The target is a DUF6894 domain-containing protein from Methylobacterium sp. R2-1: MPRFFFHLRTPDGFDQDDVGLDLAGVECAYLEAYAAVPAISADLLREKANPYRHTLEIMDASGNLLMELPFSEVLEERRQPSPPDQRRRWHEAQAEMERTACLIADVQAEQAALRATLAETKRLLAEARKATGRT

The starting binder is a nanobody (VHH): QVQLQESGGGLVQAGGSLRLSCAASGSNSSFRYPGWYRQAPGKEREFVAAIRPFRGPYYADSVKGRFTISRDNAKNTVYLQMNSLKPEDTAVYYCAVSLRLSADYLYWGQGTQVTVSS

In silico complex, binder last:
């Protein structure tokens, strides 16, 4: 899975994400960042910082900037509910479907990692059996 | 799936220090949002400290200046250095982690007892 990095642009500078997340694609990275803004905003408010002055920058492993997500854009969308319309309902449904697809991809990646671990374990056991003269 | 194992708890006199460790095991061990929580008998579980993906650590007011959270990404291990311990710090300490950018879907350890005697 490709790895995406979620850097935080702040009024005081730039907080780098040194770890990143393995996600199925840029759409999953966008949804992850969008979902994280309220939690990060709560942390900022506890530190008496203004979330509206912050931006998430989504980069790939090569350092290419893929997307910017200003907190103001996310927080304004959540603060100003308009009457439901067909486009907004479609966006909400699409976001949920993509979130579900991202979760499925994460489970599949964990299953693949487990299979790799089991295969290595079987290989080591087979080598131990050869060392004892059993196959 | 992620399995978390805490260690380093025990009995210590007030003013003493302890270092808790939380090691991930299993097929996926990368940490994204590690933290420590605690629960004293008869109380609700409360937040202690966490590391965010792109900001420095943050702490509950009751432990600021005394506790330090850190991590070693190469070992997939998170630490809580607890200094100047008080009897009020007595609790079961739980490691928690999200594999996501946010603190959603936390995975929890079994807990380790910390007892601070006067």
């Amino acid at each position: 899975m490709p790895r995406f990095f979620f850097h935080l642009r702040t009024p005081d500078g730039f907080d780098q994400d040194d770890v990143g997340l393995d996600l199925a694609g840029v759409e999953c990275a966008y949804l992850e960042a969008y979902a994280a803004v309220p939690a990060i905003s709560a942390d900022l408010l506890r530190e008496k910082a203004n979330p509206y002055r912050h931006t998430l920058e989504i980069m790939d492993a090569s350092g290419n900037l893929l997307m910017e997500l200003p907190f103001s854009e996310v927080l304004e969308e959540r603060r100003q509910p308009s009457p439901p319309d067909q486009r907004r309902r479609w966006h909400e449904a699409q976001a949920e479907m993509e979130r579900t697809a991202c979760l499925i991809a994460d489970v599949q990646a964990e299953q693949a990692a487990l299979r790799a671990t089991l295969a290595e374990t079987k290989r080591l056991l087979a080598e131990a059996r050869k060392a004892t003269g059993r196959t | 799936q992620v399995q978390l194992q805490e260690s380093g708890g025990g009995l210590v006199q007030a003013g003493g220090s302890l270092r808790l460790s939380c090691a991930a095991s299993g097929s996926n061990s990368s940490f994204r949002y590690p933290g420590w929580y605690r629960q004293a008998p008869g109380k609700e579980r409360e937040f202690v400290a966490a590391i965010r993906p792109f900001r420095g650590p943050y702490y509950a007011d009751s432990v600021k200046g005394r506790f330090t959270i850190s991590r070693d990404n190469a070992k997939n291990t998170v630490y809580l250095q607890m200094n100047s311990l008080k009897p009020e710090d007595t609790a079961v300490y739980y490691c928690a982690v999200s594999l996501r950018l946010s603190a959603d879907y936390l995975y929890w350890g079994q807990g380790t007892q910390v007892t601070v005697s006067s």

On the target, the site combines hydrophobic strand residues (Phe6, Leu8, Leu56), a loop stretch from Asp15 to Leu21, and a helical surface where Ala36, Ile40 and Leu44 lie among the acidic Glu32, Asp43 and Glu47. Numbering is sequential along each chain and follows no antibody scheme. All structures and outcomes here are computed predictions, judged at the interface, rather than measurements.

What happens with valine in place of the binder's Tyr58 (CDR2) and glycine in place of Ala103 (CDR3)?

Tyr58 only grazes the target's Arg46 and Glu47, and Ala103 has no lasting contact. Computed binding goes up, and both mutations are carried forward. Neither new residue holds on to the target, so the contacts do not explain the gain.

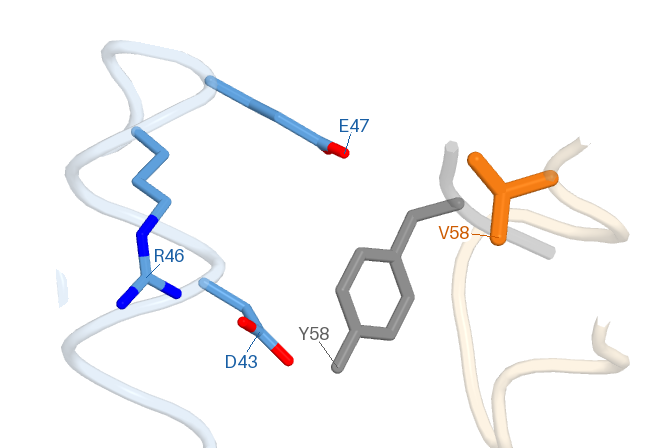
Valine (orange) in place of Tyr58 (gray), with the target's Asp43, Arg46 and Glu47 in blue. Here and below, any dashes link polar atoms that lie close in one sampled model; only those that persist from model to model count as bonds in the text.

What about tyrosine in place of Phe54 (CDR2), with isoleucine in place of Arg100 and tryptophan in place of Ser102 (both CDR3)?

Phe54 rests against the target's Leu8, Asp15, Ile40 and Leu56, Arg100 forms a salt bridge with its Glu32, and Ser102 touches its Ala36. Computed binding falls far below that of the best design so far, and the mutant is dropped. No reliable pose emerges. A buried hydroxyl, a lost charge pair or crowding could each be responsible.

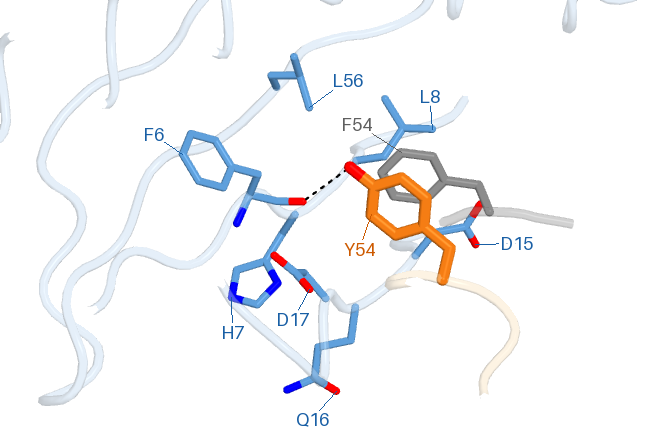
Tyrosine in place of Phe54, with the target's Leu8, Asp15 and Leu56.

How does CDR3 respond to histidine in place of Arg100 and valine in place of Leu101?

Arg100 pairs with the target's Glu32. Leu101 lies against the target's Phe6, Glu32 and Ala36, and its backbone hydrogen-bonds to Glu32. The pair is predicted to weaken binding greatly and is not kept. The mutant's placement is uncertain, but histidine is short and mostly neutral, and valine may not reach as far as leucine.

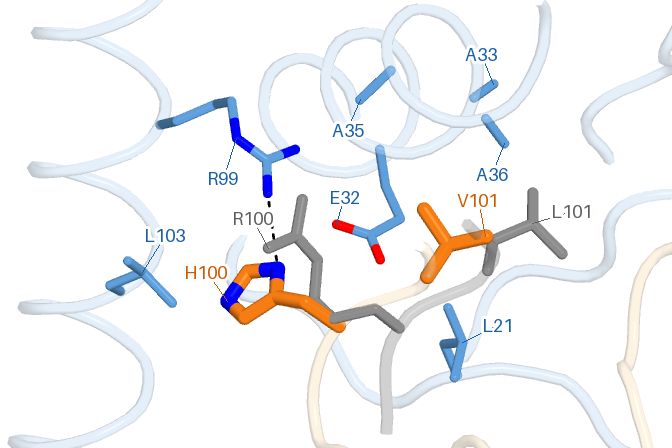
Histidine in place of Arg100 and valine in place of Leu101, with the target's Glu32 and Ala36.

What does histidine in place of Phe54 do on its own?

Phe54 covers the largely hydrophobic patch around the target's Leu8, Ile40 and Leu56. This mutation is predicted to destabilize the complex severely, so phenylalanine stays. There are no dependable new contacts to read, but a smaller, more polar ring probably suits this patch poorly.

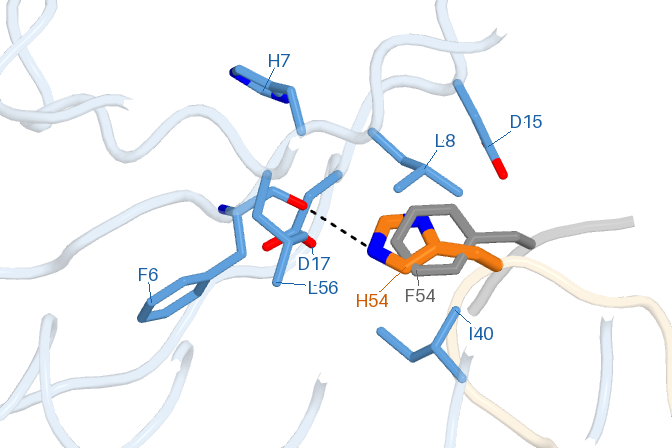
Histidine in place of Phe54, with the target's Leu8, Ile40 and Leu56.

What follows from arginine in place of Ser29 and tyrosine in place of Arg32 (both CDR1), plus alanine in place of Tyr107 (CDR3)?

The binder's Arg32 forms a salt bridge with the target's Asp17 and touches its Leu21, while Ser29 and Tyr107 have no regular partner. The combination is predicted to strengthen binding and becomes the best design so far.

Tyr32 lies along the target's Asp17, Val19 and Leu21, hydrogen-bonding to Asp17 and the Gly20 backbone, and Arg29 forms a salt bridge with the target's Glu110. The binder's Ser30 also gains a hydrogen bond to the Val19 backbone, and its Arg52 a salt bridge with Asp43. Tyrosine's ring and hydroxyl seem well matched to this partly polar loop, though no single mutation can be credited.

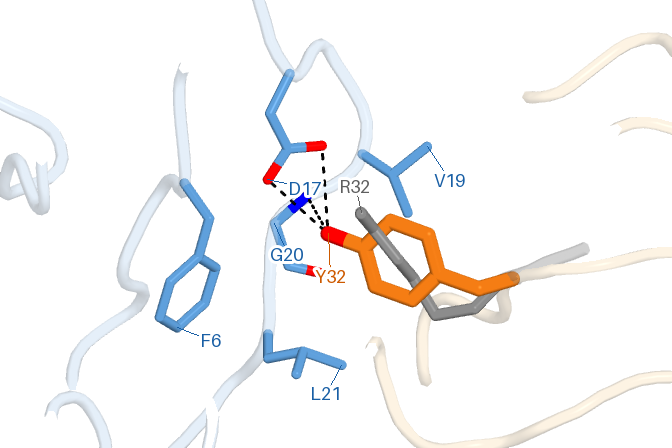
Tyrosine in place of Arg32, with the target's Asp17, Val19, Gly20 and Leu21.

What if CDR1 takes isoleucine in place of Phe31 and phenylalanine in place of Tyr32, while CDR3 takes tyrosine in place of Ala107?

Phe31 brushes the target's Val19, Tyr32 bonds to its Asp17 and Gly20, and Ala107 makes no sustained contact. Computed binding goes down sharply, and the mutant is set aside. Its pose is unresolved. Losing the Tyr32 hydroxyl is a plausible cause, but the other mutations may contribute.

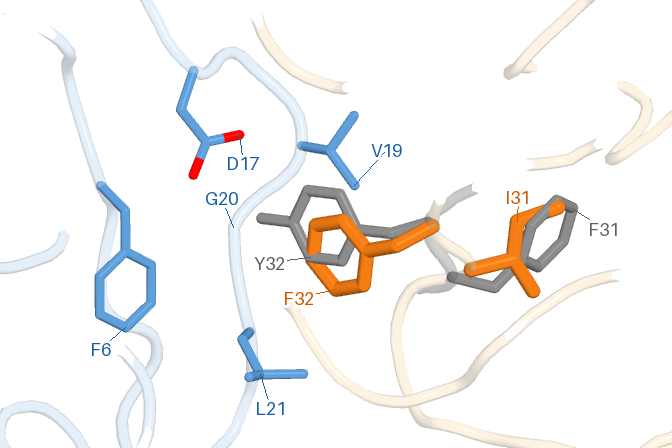
Isoleucine in place of Phe31 and phenylalanine in place of Tyr32, with the target's Asp17 and Val19.

How do alanine in place of Ser30 (CDR1) and tyrosine in place of Arg52 (CDR2) fare?

Ser30 touches the target's Val19 and bonds to its backbone, while Arg52 bridges the target's Asp43 and Glu47. Together the mutations are predicted to weaken binding heavily, and neither is retained. No clear binding mode appears, perhaps because both a hydrogen-bonding group and a complementary charge are gone.

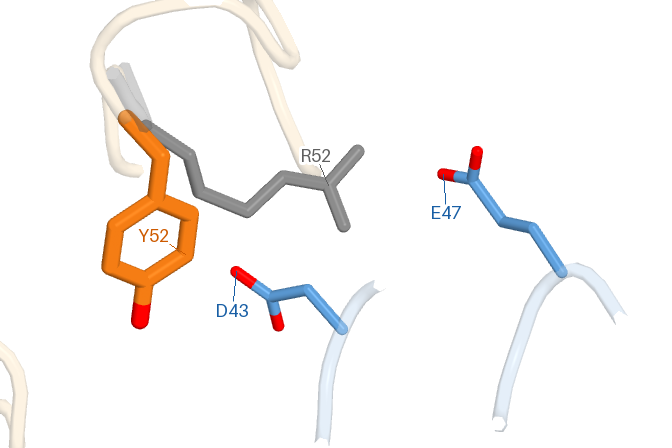
Tyrosine in place of Arg52, overlaid on the earlier pose, with the target's Asp43 and Glu47.

And valine in place of Tyr33 in CDR1?

Tyr33 hydrogen-bonds to the target's Asp43 in the starting design, but now only skims its Ile40. The mutation is predicted to destabilize the complex greatly, so tyrosine remains. The mutant cannot be placed reliably, and so light a contact does not explain the loss. The ring may support the neighboring binder loops.

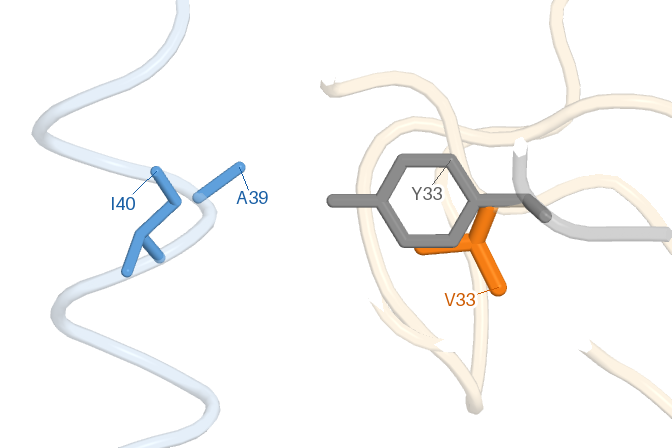
Valine in place of Tyr33, with the target's Ala39 and Ile40.

What comes of arginine in place of Ser27 (CDR1), with isoleucine in place of Arg100 and methionine in place of Ser102?

Ser27 has no settled contact and Arg100 pairs with the target's Glu32. Ser102 touches the target's Ala35 and Ala36, and its backbone bonds to Glu32. Computed binding goes down steeply, leaving the best design so far unchanged. Without a trustworthy pose, the missing salt bridge and the added bulk at position 102 are only suspects.

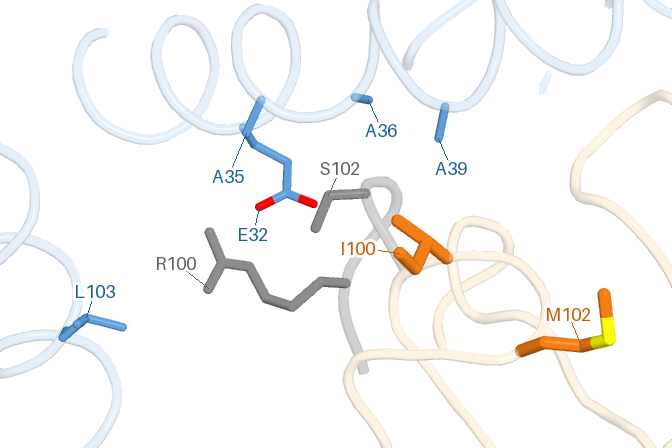
Isoleucine in place of Arg100 and methionine in place of Ser102, overlaid on the earlier pose, with the target's Glu32, Ala35 and Ala36.

What is the effect of tryptophan in place of both Phe31 and Arg100?

Phe31 hardly reaches the target's Val19, while Arg100 holds its Glu32. The mutant is predicted to bind far more weakly and is discarded. Its geometry is uncertain. Tryptophan cannot replace the salt bridge, and either large ring might crowd its surroundings.

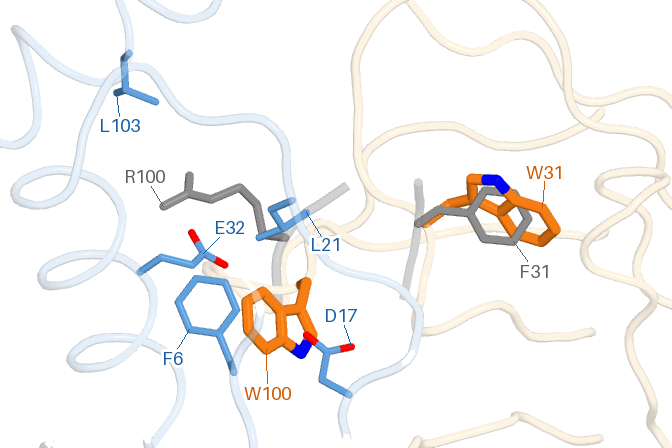
Tryptophan in place of Phe31 and Arg100, overlaid on the earlier pose, with the target's Leu21 and Glu32.

How about histidine in place of Arg52 and phenylalanine in place of Leu101?

Arg52 pairs with the target's Asp43 and Glu47, and Leu101 fits against its Phe6, Glu32 and Ala36. Computed binding goes down by a wide margin, and both mutations are left behind. No convincing pose is found. Histidine probably serves the two acids poorly, and phenylalanine may be too big for leucine's space.

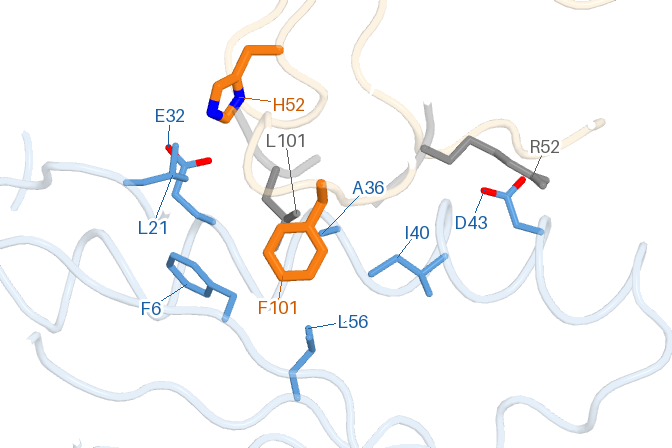
Histidine in place of Arg52 and phenylalanine in place of Leu101, with the target's Phe6, Ala36 and Asp43.

What does glycine in place of Tyr105 do in CDR3?

Tyr105 has no persistent contact with the target. The mutation is predicted to stabilize the complex and joins the best design so far. Gly105 has no such contact either, so the reason is unclear. A more flexible backbone might help the loop settle.

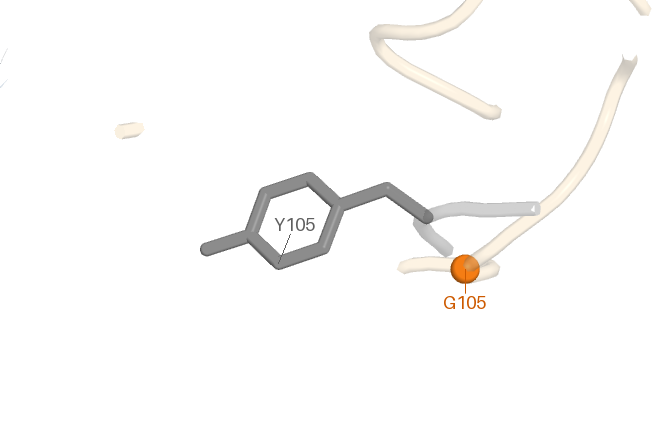
Glycine in place of Tyr105, with no target residue near enough to be drawn.

What results from tryptophan in place of Tyr32, with tyrosine in place of Leu99 (CDR3) and valine in place of Ser102?

Tyr32 engages the target's loop between Asp17 and Leu21, Leu99 grazes its Leu21, and Ser102 meets its Ala36. These mutations are predicted to weaken binding severely, and none is adopted. The pose is in doubt. All three side chains grow and the Tyr32 hydroxyl disappears, so crowding or lost hydrogen bonds may be at work.

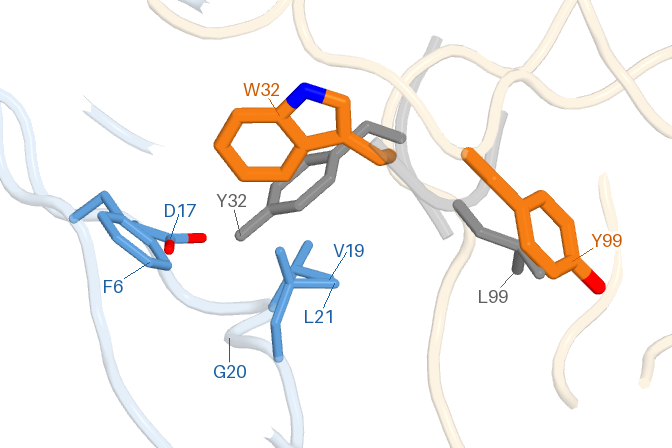
Tryptophan in place of Tyr32 and tyrosine in place of Leu99, overlaid on the earlier pose, with the target's Asp17 and Leu21.

How does the binder take to leucine in place of Arg29 and proline in place of Leu101?

Arg29 by now has no consistent target contact. Leu101 sits against the target's Phe6 and Ala36 and keeps its backbone bond to Glu32. Computed binding goes far down, and the mutant is passed over. No firm pose is obtained, but proline lacks a backbone NH to donate and may also bend the loop.

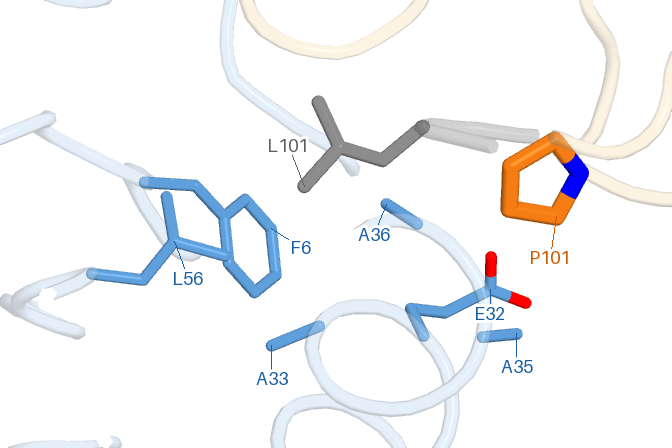
Proline in place of Leu101, with the target's Phe6, Glu32 and Ala36.

And glycine in place of Tyr32, together with proline in place of Leu101?

Tyr32 holds the target's Asp17, Val19, Gly20 and Leu21, and Leu101 its Phe6, Glu32 and Ala36. The pair is predicted to destabilize the complex greatly and is not kept.

The binder shifts, and Gly32 scarcely meets the target loop. Pro101 touches the target's Phe6, Leu21, Glu32 and Ala36, but without the backbone hydrogen bond. The binder's Ser30 trades bonds to the target's Arg3 and Gly20 for one to its Asp22 backbone, Tyr33 bonds to the target's Asp17, and Arg52 loses its salt bridge with Glu47. The new contacts apparently cannot repay those lost.

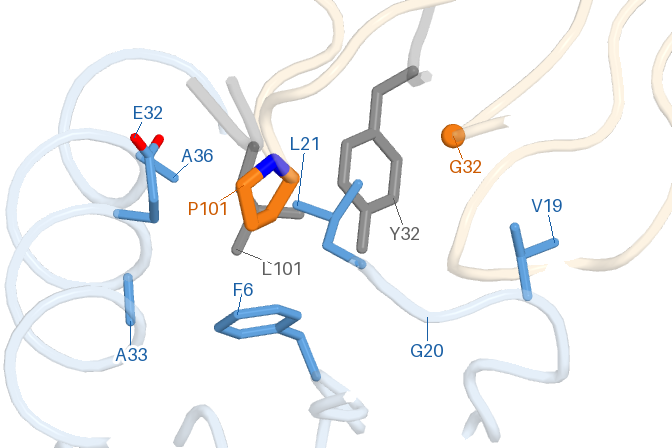
Glycine in place of Tyr32 and proline in place of Leu101, with the target's Phe6, Leu21 and Glu32.

The best design overall carries Arg29, Tyr32, Val58, Gly103, Gly105 and Ala107, and is predicted to bind far better than the start, with a confidently modelled interface: QVQLQESGGGLVQAGGSLRLSCAASGSNRSFYYPGWYRQAPGKEREFVAAIRPFRGPVYADSVKGRFTISRDNAKNTVYLQMNSLKPEDTAVYYCAVSLRLSGDGLAWGQGTQVTVSS

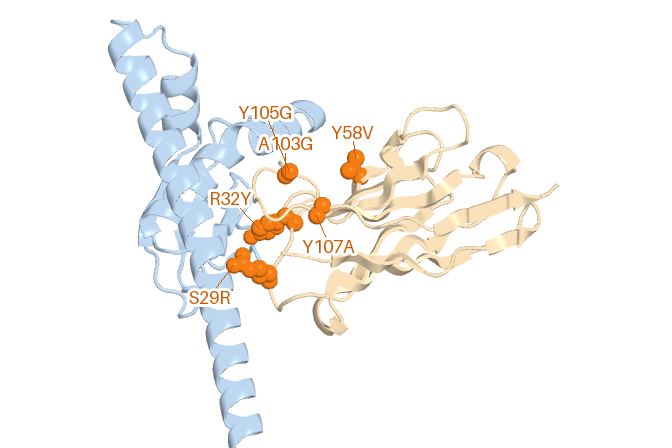
The final complex, with the target pale blue, the binder pale orange and the changed side chains as orange spheres.

What does this target want from a binder?

The predictions favor hydrophobic anchors flanked by positive charges. The binder's Phe54 supplies a nonpolar ring for the target's Leu8, Ile40 and Leu56, and Leu101 supplies an aliphatic chain for its Phe6 and Ala36, plus a backbone bond to Glu32. Binder Arg52 and Arg55 pair with the target's Glu47, and Arg100 with its Glu32. The hydroxyl-bearing Tyr32 and Ser30 hydrogen-bond to the target's loops, while the small Ser102 fits against its Ala36.

The predictions argue most directly against histidine at binder position 54 and valine at 33, and for glycine at 105, since each is tested alone. They also discourage removing the charge at 52 or 100, replacing Tyr32 or Leu101, and enlarging Ser102, although that evidence comes only from combined mutations.